Designing an antibody Fv against Trypanosoma cruzi H/ACA ribonucleoprotein complex subunit 2

The surface covered by the binder joined the target's N-terminal loop and the helix after it to its C-terminal helix, with a middle helix and a strand at one edge. It mixed hydrophobic side chains with charges of both signs. The target was H/ACA ribonucleoprotein complex subunit 2 from Trypanosoma cruzi, and the binder was an antibody Fv.

Target sequence: MTAEISEKAFPLAGDRLTQTILDLVQEASNAKMIKKGANEATKALNRGIADLIVLAGDTNPIEILLHLPLLCEDKNVPYVFVPSKTALGRAAQVSRNAVALAILQSENSPVSAKVQAVKLEIERLL

Starting binder: VH: EVQLVESGGGLVQPGGSLRLSCAASGYTSSPYIIHWVRQAPGKGLEWVGMIISRRGIIRFNPNFKDRFTISADTSKNTAYLQMNSLRAEDTAVYYCATTRAGSPVLAYWGQGTLVTVSS VL: DIQMTQSPSSLSASVGDRVTITCKSSQSLSYDGGGETYLAWYQQKPGKAPKLLIYWADKLQSGVPSRFSGSGSGTDFTLTISSLQPEDFATYYCQQYYSKPWTFGQGTKVEIK

Computed backbone of the complex, before any changes:
Amino acid sequence: MTAEISEKAFPLAGDRLTQTILDLVQEASNAKMIKKGANEATKALNRGIADLIVLAGDTNPIEILLHLPLLCEDKNVPYVFVPSKTALGRAAQVSRNAVALAILQSENSPVSAKVQAVKLEIERLL
Amino acid sequence: EVQLVESGGGLVQPGGSLRLSCAASGYTSSPYIIHWVRQAPGKGLEWVGMIISRRGIIRFNPNFKDRFTISADTSKNTAYLQMNSLRAEDTAVYYCATTRAGSPVLAYWGQGTLVTVSS
Amino acid sequence: DIQMTQSPSSLSASVGDRVTITCKSSQSLSYDGGGETYLAWYQQKPGKAPKLLIYWADKLQSGVPSRFSGSGSGTDFTLTISSLQPEDFATYYCQQYYSKPWTFGQGTKVEIK
Repeated sequence: MTAEISEKAFPLAGDRLTQTILDLVQEASNAKMIKKGANEATKALNRGIADLIVLAGDTNPIEILLHLPLLCEDKNVPYVFVPSKTALGRAAQVSRNAVALAILQSENSPVSAKVQAVKLEIERLL
Repeated sequence: EVQLVESGGGLVQPGGSLRLSCAASGYTSSPYIIHWVRQAPGKGLEWVGMIISRRGIIRFNPNFKDRFTISADTSKNTAYLQMNSLRAEDTAVYYCATTRAGSPVLAYWGQGTLVTVSS
Repeated sequence: DIQMTQSPSSLSASVGDRVTITCKSSQSLSYDGGGETYLAWYQQKPGKAPKLLIYWADKLQSGVPSRFSGSGSGTDFTLTISSLQPEDFATYYCQQYYSKPWTFGQGTKVEIK
């Protein structure tokens, strides 16, 4: 185990939910429904177009992400940490790590239905 | 090593109040999430509630919401359980407990503090 | 509230025996669509705080001996000790964390003959 997950990475998805989230991220990326990076996620939240925020719990230093949970709470947008920035990067279809991304709002898409299912599981972690 | 230490237990009369403390040591920072769990003598475990200290999020077992409150002082790495209008059935060992990274449930527990509510 | 019922309430067994404790929840602890199962097991020895053994129904906590295992899904769960050791004398609790308030089973006391 080469990377440590921060104790501040809360809520953290378990292994099975993590796979569901990573699959969802890939589907959203294929549909061009994501914004990659902490800055882009912040913009999406401020613009009211973010539906779900995904963060990587092994980000070092984790403090570069910690404004995002607070902003999500202010904007009433669900958020969750996955264990690995490498895995998140692969799901988001980038050549490097991804530490944060936003899945965007969409009407009547399979992505939106899966986002709703993930939101319900996130609520149980709180 | 991470340690949680409860204090503030003791003997109190029915209708009285008591504040329990949960101090964290061995962390480089305050515990992120603190839960309170109680156990009456010879009985099972009962979840009382939780606080996410840096986010101010509090969840309570509804059985206690009118009589107990949870708070934290981040400068002291300490969480508190304020218990009011105590009853004989509140007699129990009170534990604080916390999560660790990668575990969504209570991986670290204090040793408990006994609260006895009796005339 | 989700009710958690354990059986048996107590049992006696010899060192080396395989021990099985069951736990039943009043509703499913898994979300539809293949999410996690929100079930944990704890061990408590007299005069001590509980110790986490298993979470996500079947994931062994770091430092817990491999003779402990968990299984189950939906509403029916099992803790197994494959070869009981003298130090396994304790009370065992299941716990759901699917919804608040979190609730525990009433406990199963394991006695070593």

All structures and effects described here came from computational prediction, not from measurement. Residues are numbered sequentially along each chain, not by an antibody scheme. Those marked heavy or light belong to the binder, and the rest to the target. Each trial was made on, and compared with, the best design so far, called the template.

Trial 1. After light tyrosine 38 to serine, the binder was predicted to hold the target far more loosely than the template did. In CDR-L1, the tyrosine had hydrogen-bonded to Glu121 and rested against Arg124 on the C-terminal helix. The variant could not be placed reliably on the target. Serine keeps a hydroxyl but probably lacked the reach and the flat ring to do either job. The mutation was dropped.

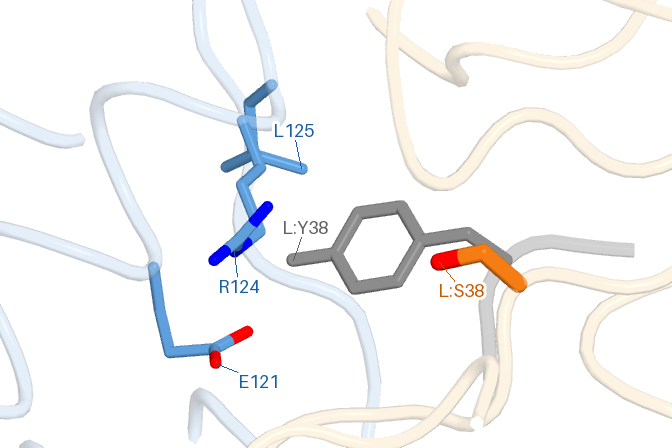
Light tyrosine 38 to serine near Glu121, Arg124 and Leu125, with the old side chain in gray, the new one in orange and target residues in blue. The close-ups each come from a single predicted structure, whose polar contacts are dashed; the text counts only contacts that most of the models share.

Trial 2. Heavy arginine 100 to isoleucine left the predicted affinity about where it was. This CDR-H3 arginine had only grazed Glu7, and isoleucine made no persistent contact. The charge apparently contributed little in this pose, and the template stayed unchanged.

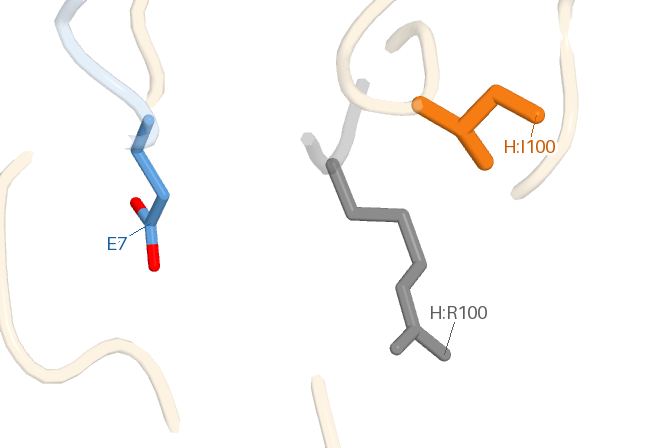
Heavy arginine 100 to isoleucine beside target Glu7.

Trial 3. After heavy arginine 55 to serine together with light tryptophan 56 to leucine, the predicted affinity was lower. Heavy Arg55, in CDR-H2, had formed a salt bridge with Glu73, hydrogen-bonded to the Phe10 backbone, and both bonded to and leaned on Tyr79. Light Trp56, in CDR-L2, had covered Gly14 and Leu125. The variant had no dependable pose. Either smaller side chain could have caused the loss, and neither was kept.

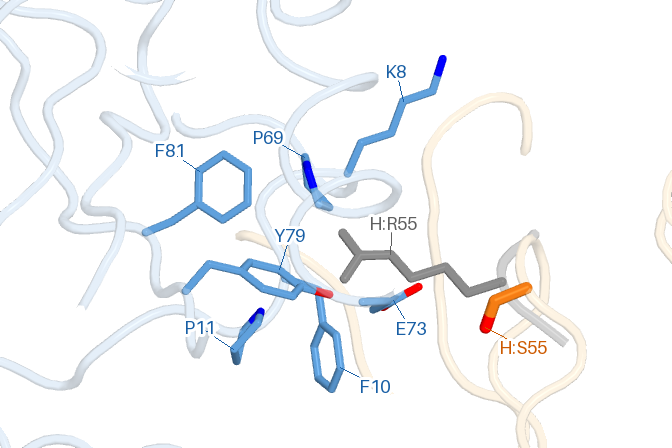
Heavy arginine 55 to serine near Phe10, Glu73 and Tyr79, with the variant laid onto the earlier design's pose.

Trial 4. With light tyrosine 98 changed to aspartate, the modelled grip on the target was looser than the template's. The CDR-L3 tyrosine had lain against Arg124 and hydrogen-bonded to it through both backbone and side chain. Aspartate replaced all this with a salt bridge, while light Tyr31 lost Leu120 and light Asp58 lost its salt bridge to Arg16. An exposed charge pair was seemingly worth less than the ring's broad contact, so the tyrosine stayed.

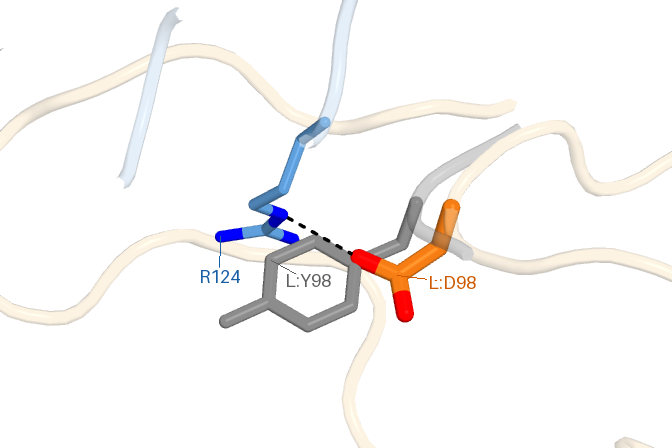
Light tyrosine 98 to aspartate beside target Arg124.

Trial 5. Heavy tyrosine 32 to arginine diminished the predicted affinity. Both side chains at this CDR-H1 position touched Phe10, and arginine added a hydrogen bond to the Lys8 backbone. However, light Trp56 lost Gly14, and light Asp58 parted from Arg16. An aromatic ring may have suited Phe10 better and kept the whole binder better seated. Arginine was not retained.

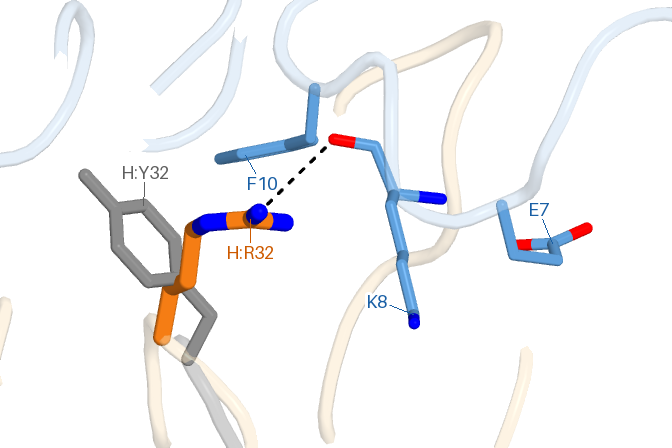
Heavy tyrosine 32 to arginine near Glu7, Lys8 and Phe10, with the old binder laid onto the new pose.

Trial 6. After light tyrosine 31 to tryptophan, the predicted affinity was about the same. The CDR-L1 tyrosine had sat against Ala117, Leu120 and Glu121. Tryptophan kept Ala117 and Glu121 but exchanged Leu120 for Thr20, and the light Asp58 salt bridge disappeared. The larger ring seemed to move contact around without improving it, and the template stood.

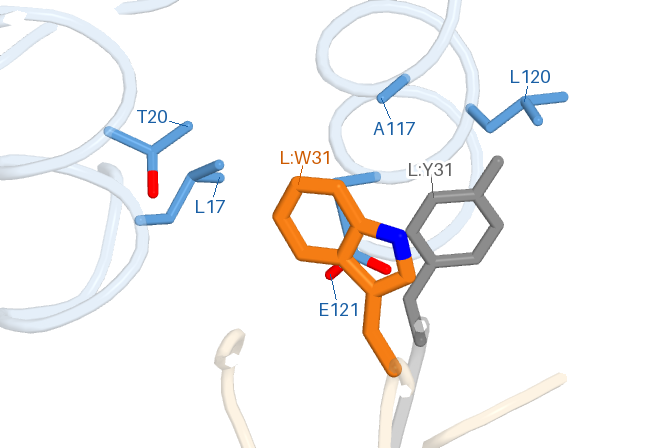
Light tyrosine 31 to tryptophan among Thr20, Ala117, Leu120 and Glu121.

Trial 7. With light threonine 37 to phenylalanine and light tyrosine 98 to asparagine, the binder was expected to hold on much more weakly than the template. Light Thr37, in CDR-L1, had made no lasting target contact, whereas light Tyr98 had engaged Arg124. No convincing pose emerged. Losing that ring had already been costly in trial 4, but the bulky phenylalanine might also have distorted its loop. Both mutations were discarded.

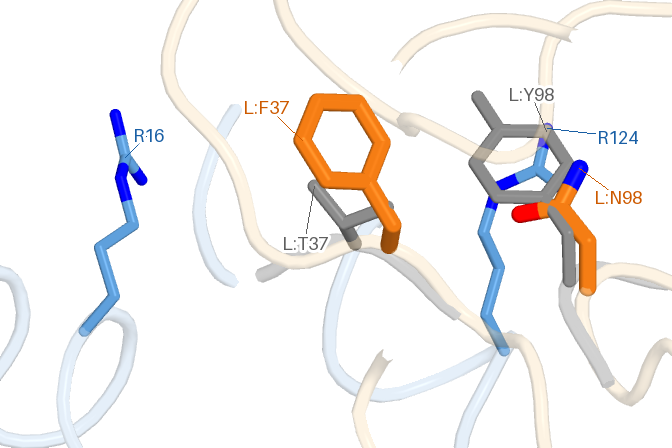
Light threonine 37 to phenylalanine and light tyrosine 98 to asparagine, with target Arg16 and Arg124.

Trial 8. Light tyrosine 31 to valine, paired with light glycine 35 to leucine, greatly improved the predicted affinity. Light Val31 gave up Ala117, kept Leu120 and Glu121, and reached Arg124. Light Gly35 had merely brushed Arg16 and Glu121, but leucine lay against Arg16 and hydrogen-bonded to Glu121 through its own backbone. Light Glu36 also gained packing against Leu17, although light Tyr98 lost its side-chain hydrogen bond to Arg124. CDR-L1 probably fitted more closely across the two helices, with leucine covering the nonpolar stem of Arg16. Neither mutation was tried alone, so the credit belonged to the pair, which entered the template.

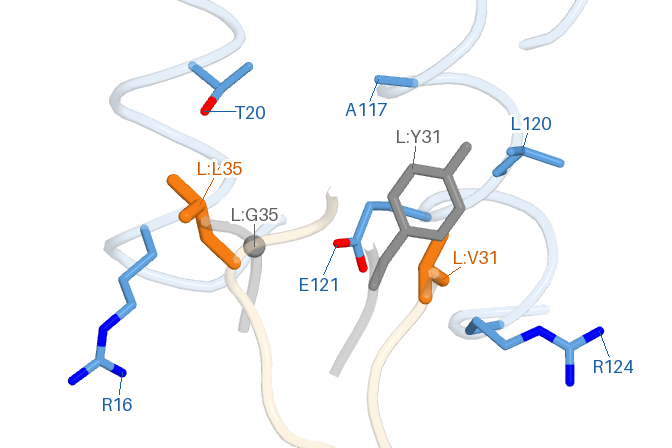
Light tyrosine 31 to valine and light glycine 35 to leucine near Arg16, Leu120, Glu121 and Arg124.

Trial 9. After light glutamate 36 to aspartate, the predicted affinity was lower. This CDR-L1 glutamate had hydrogen-bonded to the backbone of Asp15, Arg16 and Leu17, where the free amide groups at the start of a helix welcome a carboxylate. Aspartate, a carbon shorter, lost the bond to Asp15 and the packing against Leu17. Light Val31 also lost Leu120 and Arg124, and light Leu35 lost its bond to Glu121. Since the charge was unchanged, reach was the likely problem, and glutamate stayed.

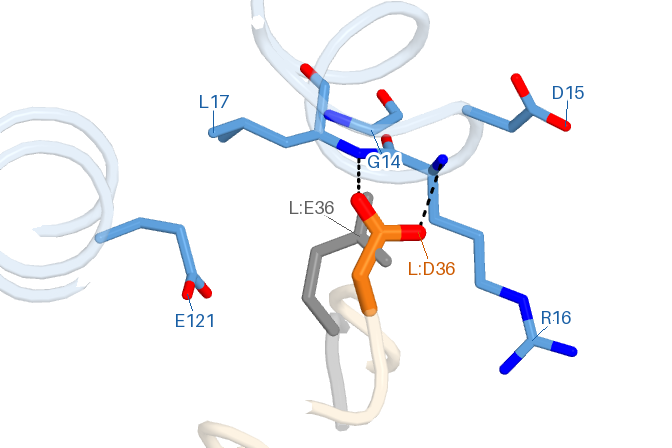
Light glutamate 36 to aspartate near Gly14, Asp15, Arg16 and Leu17.

Trial 10. Following light serine 99 to glutamate, the binder was predicted to hold on about as tightly as the template. Both residues at this CDR-L3 position only skimmed Arg124, so the nearby opposite charge produced no salt bridge. Heavy Arg55 picked up contact with Pro69 to no evident benefit, and the mutation was left out.

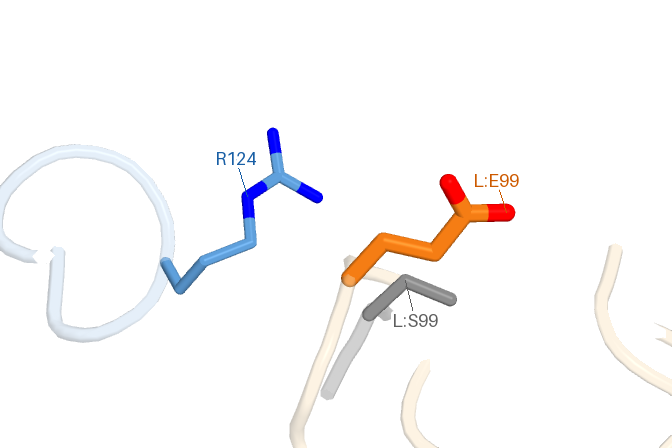
Light serine 99 to glutamate beside target Arg124.

Trial 11. Light glycine 34 to leucine sharply reduced the predicted affinity. The CDR-L1 glycine had scarcely met Glu121, whereas leucine pressed against Thr20 and Glu121, and light Tyr98 regained its bond to Arg124. Yet light Val31 came away from Leu120 and Arg124, and light Leu35 lost its bond to Glu121. The added bulk, or the loss of glycine's backbone freedom, probably upset the loop's fit. Glycine was kept.

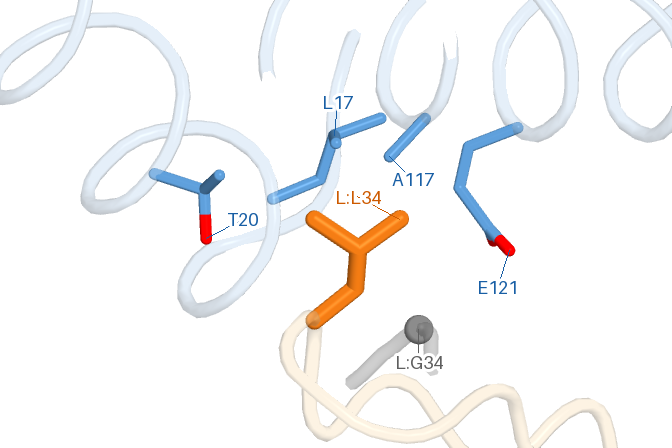
Light glycine 34 to leucine among Leu17, Thr20, Ala117 and Glu121.

Trial 12. After heavy alanine 101 to lysine combined with light glutamate 36 to aspartate, the predicted affinity was far lower. Heavy Ala101, in CDR-H3, had touched Ile5 and hydrogen-bonded to Glu7 through its own backbone, while light Glu36 had capped the helix at Asp15. The model found no trustworthy pose. Aspartate alone had cost less in trial 9, suggesting that lysine added to the damage, perhaps by crowding the N-terminal loop. Neither went forward.

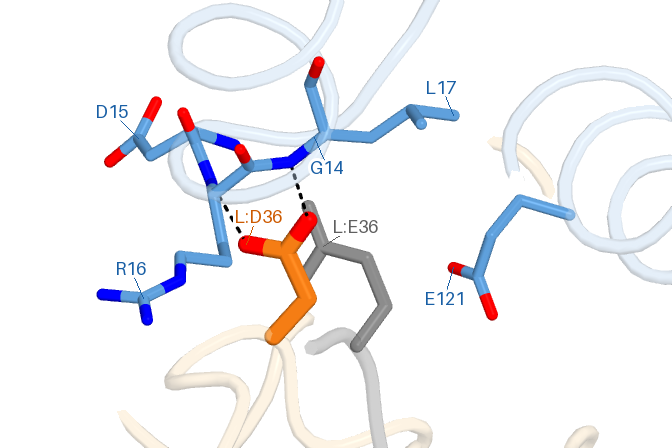
Light glutamate 36 to aspartate, one of this trial's two mutations, near Gly14, Asp15, Arg16 and Leu17.

Trial 13. With heavy isoleucine 33 changed to proline, the modelled hold on the target was tighter than the template's. Both residues at this CDR-H1 position rested on Phe10, but the pose shifted. Heavy Ile52 moved from Phe10 to Leu126, and heavy Arg54 gained contact with Leu70 and took over the Glu73 salt bridge from heavy Arg55. Heavy Ala101 left Ile5. Proline's constrained backbone may have favored this new seating, and the mutation joined the template.

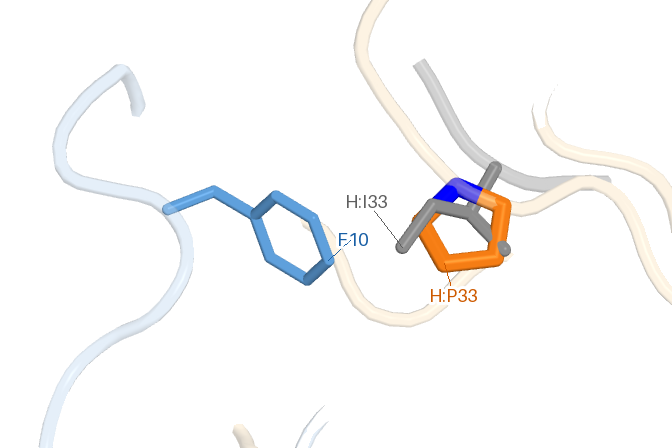
Heavy isoleucine 33 to proline beside Phe10, with the old binder laid onto the new pose.

Trial 14. Heavy glycine 102 to serine improved the predicted affinity. The CDR-H3 glycine had made only glancing contact with Leu12. Serine hydrogen-bonded to Glu7, and heavy Arg100 settled against that same residue. A small hydroxyl donor plausibly suited the acidic side chain and steadied the loop. The mutation was kept.

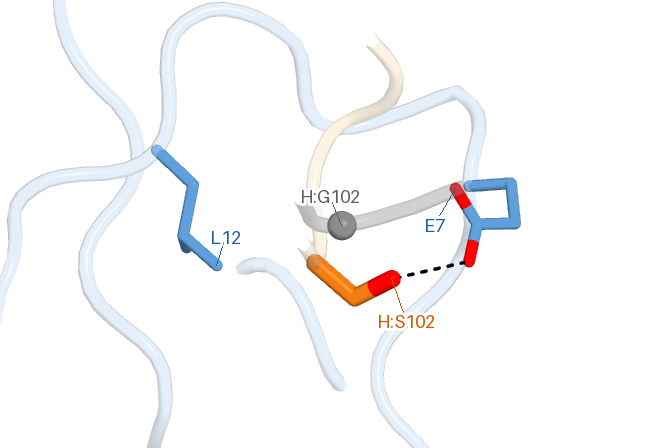
Heavy glycine 102 to serine near Glu7 and Leu12.

The best design overall came from trial 14 and carried light Val31, light Leu35, heavy Pro33 and heavy Ser102. Its interface was modelled with confidence, and its predicted binding was far stronger than that of the starting binder.

Final binder: VH: EVQLVESGGGLVQPGGSLRLSCAASGYTSSPYPIHWVRQAPGKGLEWVGMIISRRGIIRFNPNFKDRFTISADTSKNTAYLQMNSLRAEDTAVYYCATTRASSPVLAYWGQGTLVTVSS VL: DIQMTQSPSSLSASVGDRVTITCKSSQSLSVDGGLETYLAWYQQKPGKAPKLLIYWADKLQSGVPSRFSGSGSGTDFTLTISSLQPEDFATYYCQQYYSKPWTFGQGTKVEIK

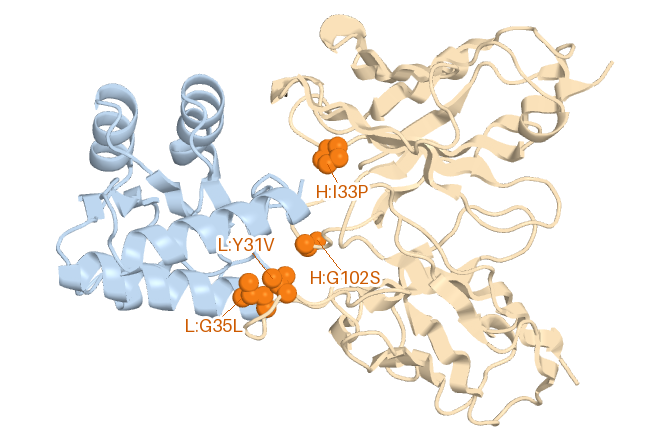
The whole final complex, with the target in pale blue, the binder in pale orange and the side chains that differ from the start as orange spheres.

On the light chain, the predictions favored tyrosines at 38 and 98 against Glu121 and Arg124, and a full-length glutamate at 36 to cap the helix beginning at Asp15. They favored valine 31 and leucine 35 as a pair, with glycine left at 34. Light Trp56 covered Gly14 and Leu125 in the final model, though its contribution was never isolated.

On the heavy chain, they favored tyrosine 32 and proline 33 against Phe10, and small residues at 101 and 102 beside Glu7, with a hydroxyl at 102. Heavy Arg54 and Arg55 covered the patch around Glu73 and Tyr79, and heavy Arg100 ended in a salt bridge with Glu7, but their individual worth in that pose was untested. The predictions argued against trading interface tyrosines for small or charged residues, shortening the helix-capping glutamate, or adding bulk at light 34, even where the replacement made a new contact of its own.